# Fitting an antibody to a Roadblock/LAMTOR2 domain

The starting design is an antibody Fv that sits across both ends of its target, a Roadblock/LAMTOR2 domain-containing protein from Methanomicrobiales. All structures and binding effects here are computed rather than measured.

Target: MLKQILNKFLILHDVQAAIVIQENGEIIQSMKSGIMIKEELQEVIATIMLDSKKTAAQFGNASLSMVFVEFSDHFLILGPVMEEFYLVVIAKNTANIGQITYEMKKNQDAIVSLL

Starting design: VH: QVQLVQSGAEVKKPGSSVKVSCKASGGFSDDYFIGWVRQAPGQGLEWVGSVLPELGRTNYARKFQGRVTITADKSSNIAYMELTSLRFEDTAVYYCARETLTLTDGGKAVLSIAIDVWGQGTTVTVSS VL: QSALTQPPSASGSPGQSVTISCTGTYNDIGKYNSVSWYQQHAGKVPKLMIFEVSKRPSGVPDRFSGSKSGNTASLTVSGLQAEDEADYYCSSQTGKSLIIVFGGGTKLTVL

Numbering is sequential along each chain, not by an antibody scheme. At one end of the target, heavy-chain D30 and D31 hydrogen-bond to the backbone of target M1. At the other, heavy-chain F33, L52 and R57 gather around target L114. The long CDR-H3 loop lies across the target's first and last helices, while light-chain K96 and L98 meet target D109 and S113.

Each mutant is built on the best design so far, the incumbent, and compared with it.

## The helix lysines and the N-terminus

The first mutant is heavy-chain D105E/G107E, in CDR-H3. The original aspartate only brushes target K106, and the glycine grazes target Y102 and K106. After these mutations, the binder is predicted to hold the target more tightly than the starting design does, and it becomes the incumbent.

Heavy-chain E105 forms salt bridges with target K8 and K106, while heavy-chain E107 stays peripheral. Glutamate's extra methylene plausibly brings the charge within reach of the lysines, though neither mutation is tested alone.

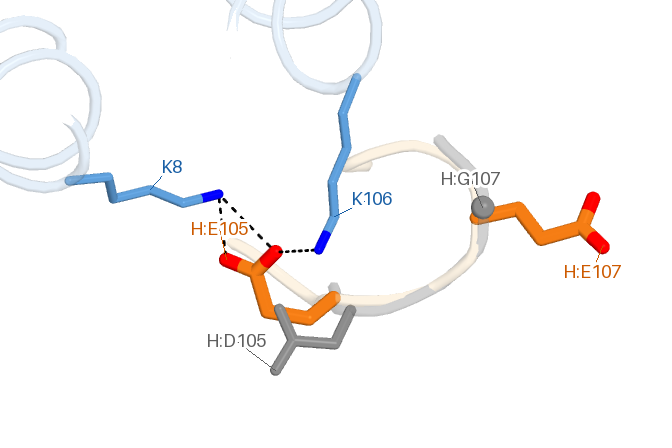
Heavy-chain D105E/G107E, with old side chains in gray, new ones in orange, and target K8 and K106 in blue. Dashes in these pictures mark polar contacts in a single prediction; the text goes by what most predictions agree on, which may be fewer bonds.

Heavy-chain D30M/D31S replaces the CDR-H1 aspartates that bond to the backbone of target M1. As a result, predicted affinity decreases sharply, and the incumbent stays. The mutant cannot be placed reliably on the target, so its contacts are unknown. Acidic side chains may matter here because a free N-terminus and the nearby target K3 both offer positive charge.

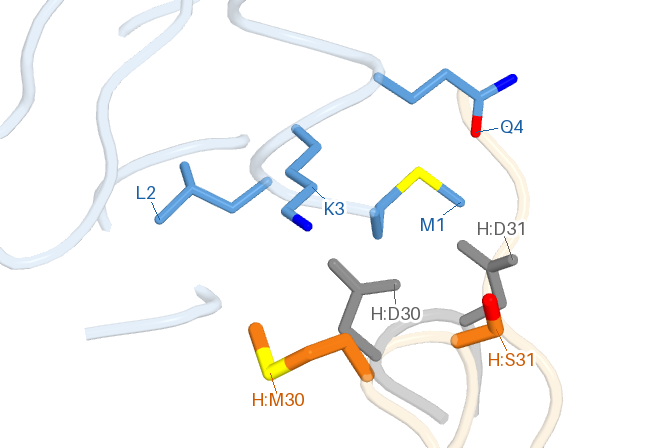
Heavy-chain D30M/D31S with target M1, L2, K3 and Q4.

Heavy-chain E105Q/G106E moves a charge one step along CDR-H3, from the glutamate bridging target K8 and K106 to a position that skims target Y102 and K106. With this pair, affinity will probably decrease, so it is dropped. The glutamine hydrogen-bonds to target K106 but cannot form salt bridges, and the new glutamate hardly reaches that lysine. The charge apparently needs precise placement.

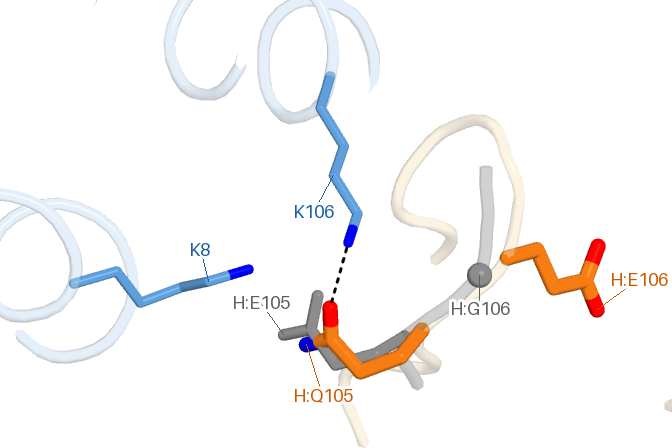
Heavy-chain E105Q/G106E with target K8 and K106.

## The hydrophobic patch and the last helix

Next, heavy-chain L101I is paired with light-chain S97K. The leucine rests against target M1, and the serine has no lasting contact. After these mutations, the modelled binder holds on more tightly than the incumbent, and both are carried forward.

The isoleucine still meets target M1, and the lysine just reaches target L115. Elsewhere, heavy-chain E54 gains hydrogen bonds to the backbone of target M1, L2 and K3, while the heavy-chain D30 and D31 side chains lose theirs. The benefit may come from a small shift in how the Fv sits, but it cannot be assigned to either mutation.

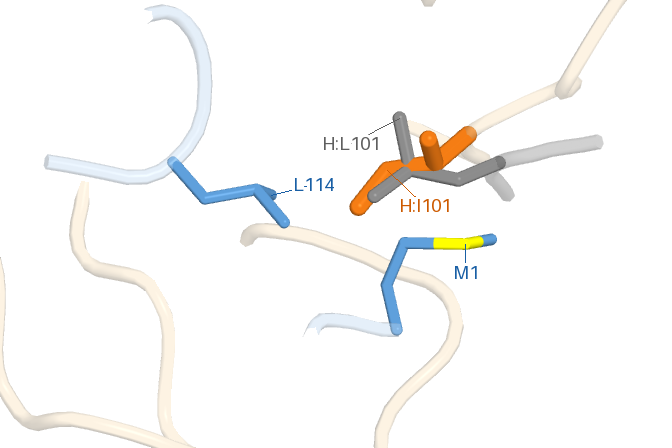
Heavy-chain L101I with target M1 and L114.

Heavy-chain R57N/L111F changes an arginine now bonded to the backbone of target L115 and a leucine nestled among target M1, A110, S113 and L114. As a result, computed affinity decreases, and the incumbent stays.

The asparagine bonds to the backbone of target L114 and leans on L115, while the phenylalanine gains target I5 but leaves S113. Heavy-chain E54 also loses its bonds to target L2 and K3. The larger ring may disturb the fit, or the arginine's charge may be missed.

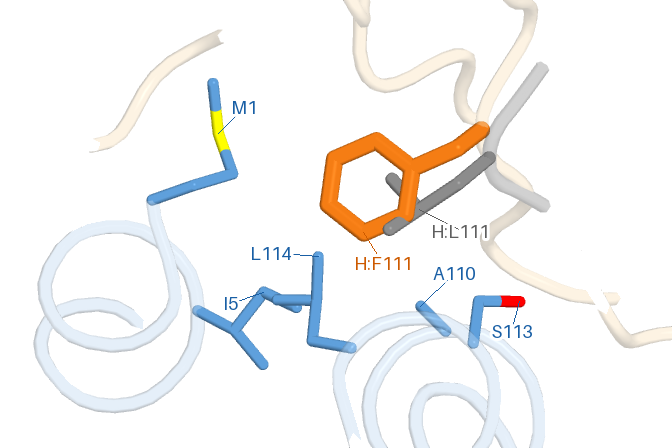
Heavy-chain L111F with target M1, I5, A110, S113 and L114.

Heavy-chain T104I and light-chain Q93R replace residues that make no consistent contact with the target. With these in place, affinity is expected to increase, and the mutant takes over as incumbent.

The arginine hydrogen-bonds to target S113, while the isoleucine still has no steady partner. The heavy-chain D30 and D31 side chains also regain the backbone of target M1. Arginine's reach is an appealing explanation, although the β-branched isoleucine could be helping to shape CDR-H3.

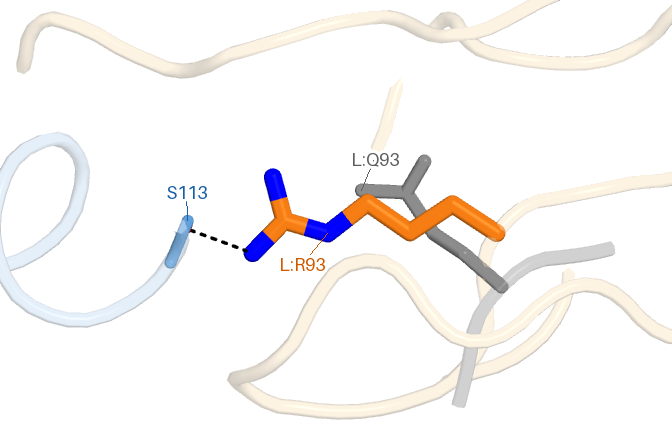
Light-chain Q93R with target S113.

Heavy-chain L52R comes with light-chain K96D. The leucine lightly touches target L114, and the lysine now uses its backbone to bond to target S113. After these mutations, the binder is predicted to hold on far more loosely than the incumbent, and neither is kept.

The arginine only skims target L114 and L115, the aspartate has no stable contact, and heavy-chain D30 and L111 each lose a contact with target M1. Both charges may be misplaced: a positive one beside leucines, and a negative one near target D109.

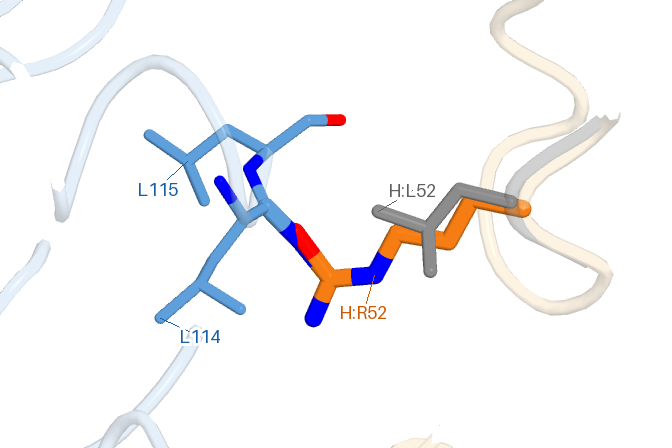
Heavy-chain L52R with target L114 and L115, with the old binder laid onto the new pose.

## CDR-H1 and the edges of the site

Heavy-chain F33L/E105F alters a ring that now only grazes target L114, along with the glutamate paired with target K8 and K106. As a result, modelled affinity decreases, and the incumbent stays. The leucine makes no lasting contact, and the new phenylalanine lies against target K8. The lost salt bridges are the likeliest cause, consistent with the earlier glutamine at this position.

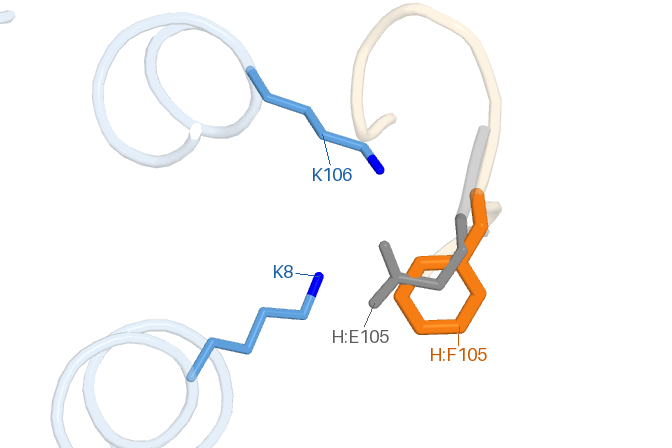
Heavy-chain E105F with target K8 and K106.

Heavy-chain S29G and light-chain N33D change residues with no steady hold on the target. With these mutations, affinity will probably stay put, so they are not adopted. Neither new residue engages the target. Heavy-chain E54 picks up a bond to the backbone of target M1 as the heavy-chain D30 and D31 side chains let go, which may be an even trade.

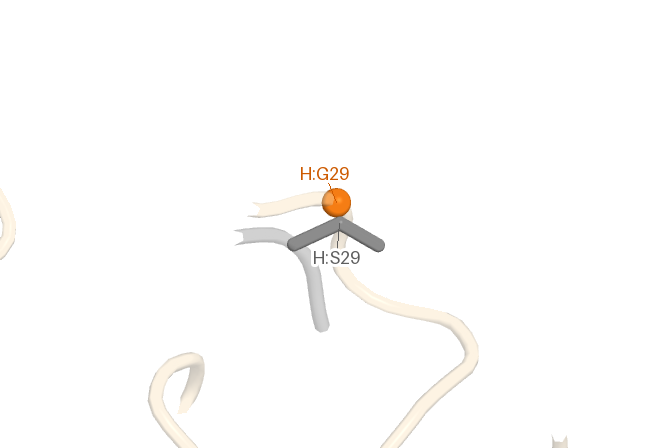
Heavy-chain S29G, with no target residue close enough to draw.

## The C-terminus and CDR-H2

Heavy-chain F33I/R57K replaces the ring at the edge of target L114 and the arginine that lies against target L115 and bonds to its backbone. After these mutations, the binder is predicted to hold on about as tightly as the incumbent, which stays.

The isoleucine has no steady contact, and the lysine meets target L115 without the hydrogen bond. A new salt bridge from heavy-chain D30 to target K3 may help compensate.

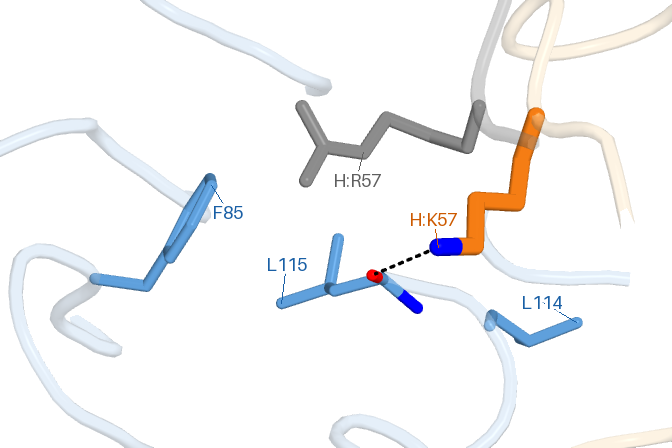
Heavy-chain R57K with target F85, L114 and L115.

Heavy-chain R57H/L111V changes that same arginine and the leucine touching target M1, A110 and L114. As a result, computed affinity decreases, and the pair is dropped. The histidine stays against target L115 but loses the hydrogen bond, and the valine falls short of target L114. Leucine may be the best fit between valine and phenylalanine, but both of those mutants also replace heavy-chain R57.

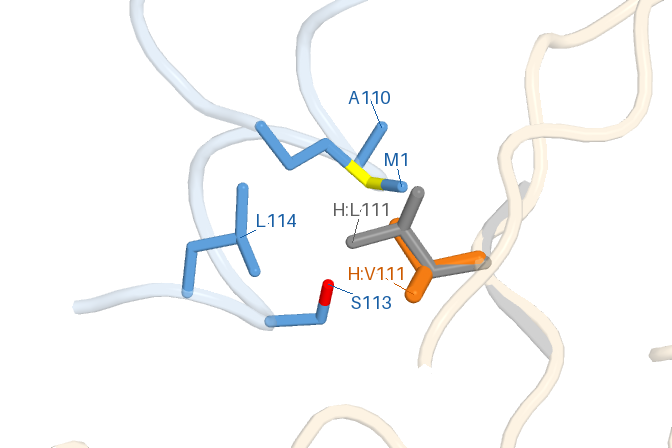
Heavy-chain L111V with target M1, A110, S113 and L114.

Heavy-chain D30K/R57I alters the residues bonded to target M1 and L115, respectively. With both changed, affinity is expected to fall steeply, and the incumbent stays. No trustworthy binding geometry emerges. A lysine could repel the positive N-terminal region, and an isoleucine side chain cannot hydrogen-bond to the C-terminus.

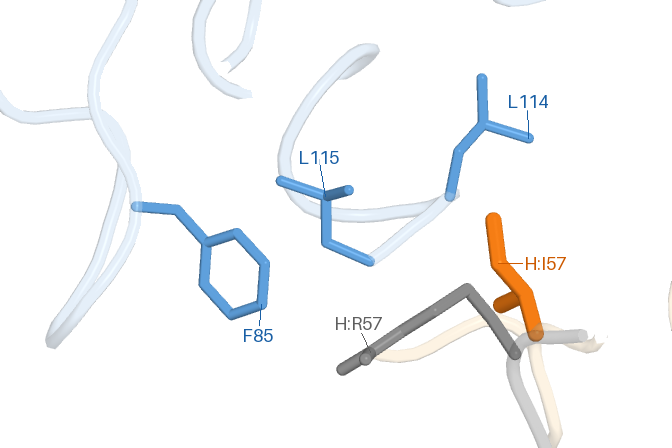
Heavy-chain R57I with target F85, L114 and L115, with the mutant laid onto the earlier design's pose.

Heavy-chain L52I/R57K makes conservative changes to the leucine grazing target L114 and the arginine holding target L115. After these mutations, the modelled binder holds on more loosely than the incumbent and is set aside.

The isoleucine remains marginal, and the lysine only brushes target L114 and L115. The same lysine is tolerated alongside heavy-chain F33I, so the difference may lie in the partner mutation or in how the two combine.

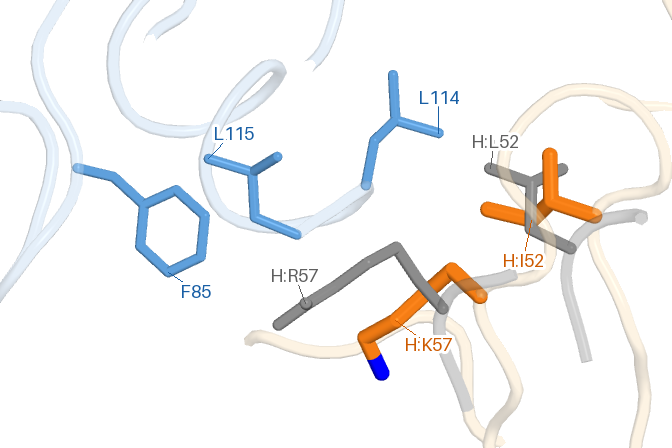
Heavy-chain L52I/R57K with target F85, L114 and L115.

## CDR-H1 and the CDR3 loops

Heavy-chain D30Y is paired with light-chain R93T. The aspartate holds target M1 through both backbone and side chain, and the arginine bonds to target S113. As a result, predicted affinity decreases greatly, and the incumbent stays.

The tyrosine keeps only the backbone bond and the threonine loses touch, although light-chain K96 regains a salt bridge with target D109. Every mutant that replaces heavy-chain D30 fares much worse, which suggests that the aspartate matters, though it never changes alone.

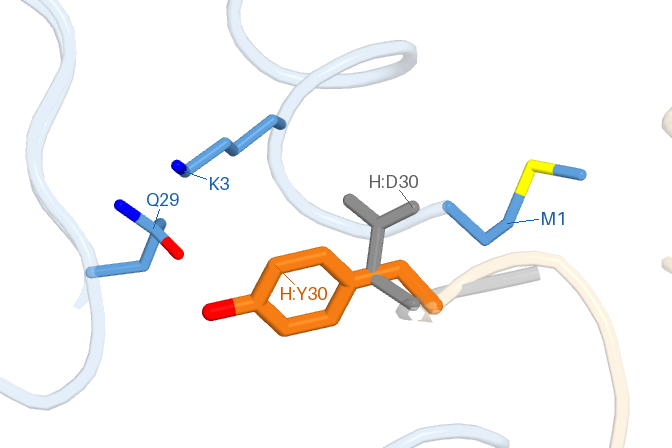
Heavy-chain D30Y with target M1, K3 and Q29.

Heavy-chain F33D/E107D changes residues in glancing contact, the first with target L114 and the second with target Y102 and K106. With this pair, affinity will probably stay put, and the incumbent is retained. Heavy-chain D33 makes no steady contact, and heavy-chain D107 remains on the fringe. Neither position appears to carry much of the interface.

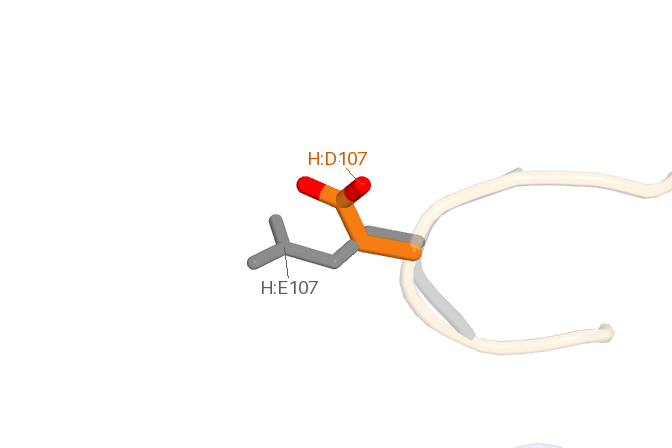
Heavy-chain E107D, with no target residue close enough to draw.

## The whole interface

The best design carries heavy-chain L101I/T104I/D105E/G107E and light-chain Q93R/S97K. It is predicted to bind far better than the starting design, and its interface is modelled with confidence.

Final design: VH: QVQLVQSGAEVKKPGSSVKVSCKASGGFSDDYFIGWVRQAPGQGLEWVGSVLPELGRTNYARKFQGRVTITADKSSNIAYMELTSLRFEDTAVYYCARETITLIEGEKAVLSIAIDVWGQGTTVTVSS VL: QSALTQPPSASGSPGQSVTISCTGTYNDIGKYNSVSWYQQHAGKVPKLMIFEVSKRPSGVPDRFSGSKSGNTASLTVSGLQAEDEADYYCSSRTGKKLIIVFGGGTKLTVL

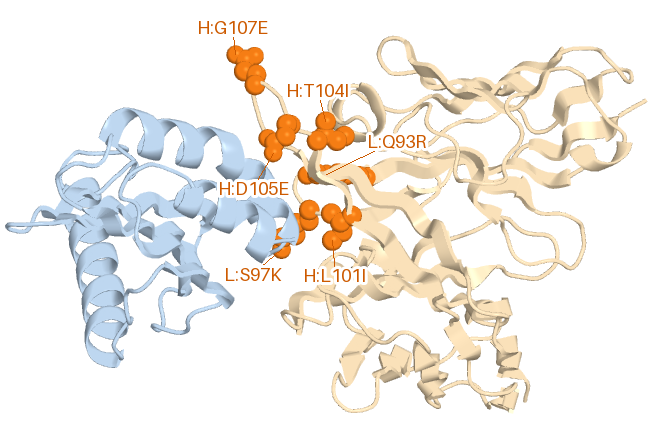
The final complex, with the target in pale blue, the binder in pale orange, and side chains that differ from the start as orange spheres.

The predictions favor an aliphatic center with polar anchors around it. Heavy-chain I101, L103 and L111 cover the patch formed by target M1, I5, A110 and L114, and heavy-chain L55 rests on target L2 and I28.

Around that center, they favor acids facing the target's positive regions: heavy-chain D30 and D31 at the N-terminus, heavy-chain E54 at target K3, and a glutamate at heavy-chain 105, long enough to reach target K8 and K106. Long basic side chains suit the C-terminal end, where heavy-chain R57 meets target L115, heavy-chain K108 meets target D109, and light-chain R93 meets target S113.

Heavy-chain positions 29, 33 and 107 and light-chain position 33 look tolerant. Although every mutation here comes with a partner, the predictions argue against replacing heavy-chain D30, neutralizing heavy-chain E105, resizing heavy-chain L111, removing the charge of heavy-chain R57, or combining a positive charge at heavy-chain 52 with a negative one at light-chain 96.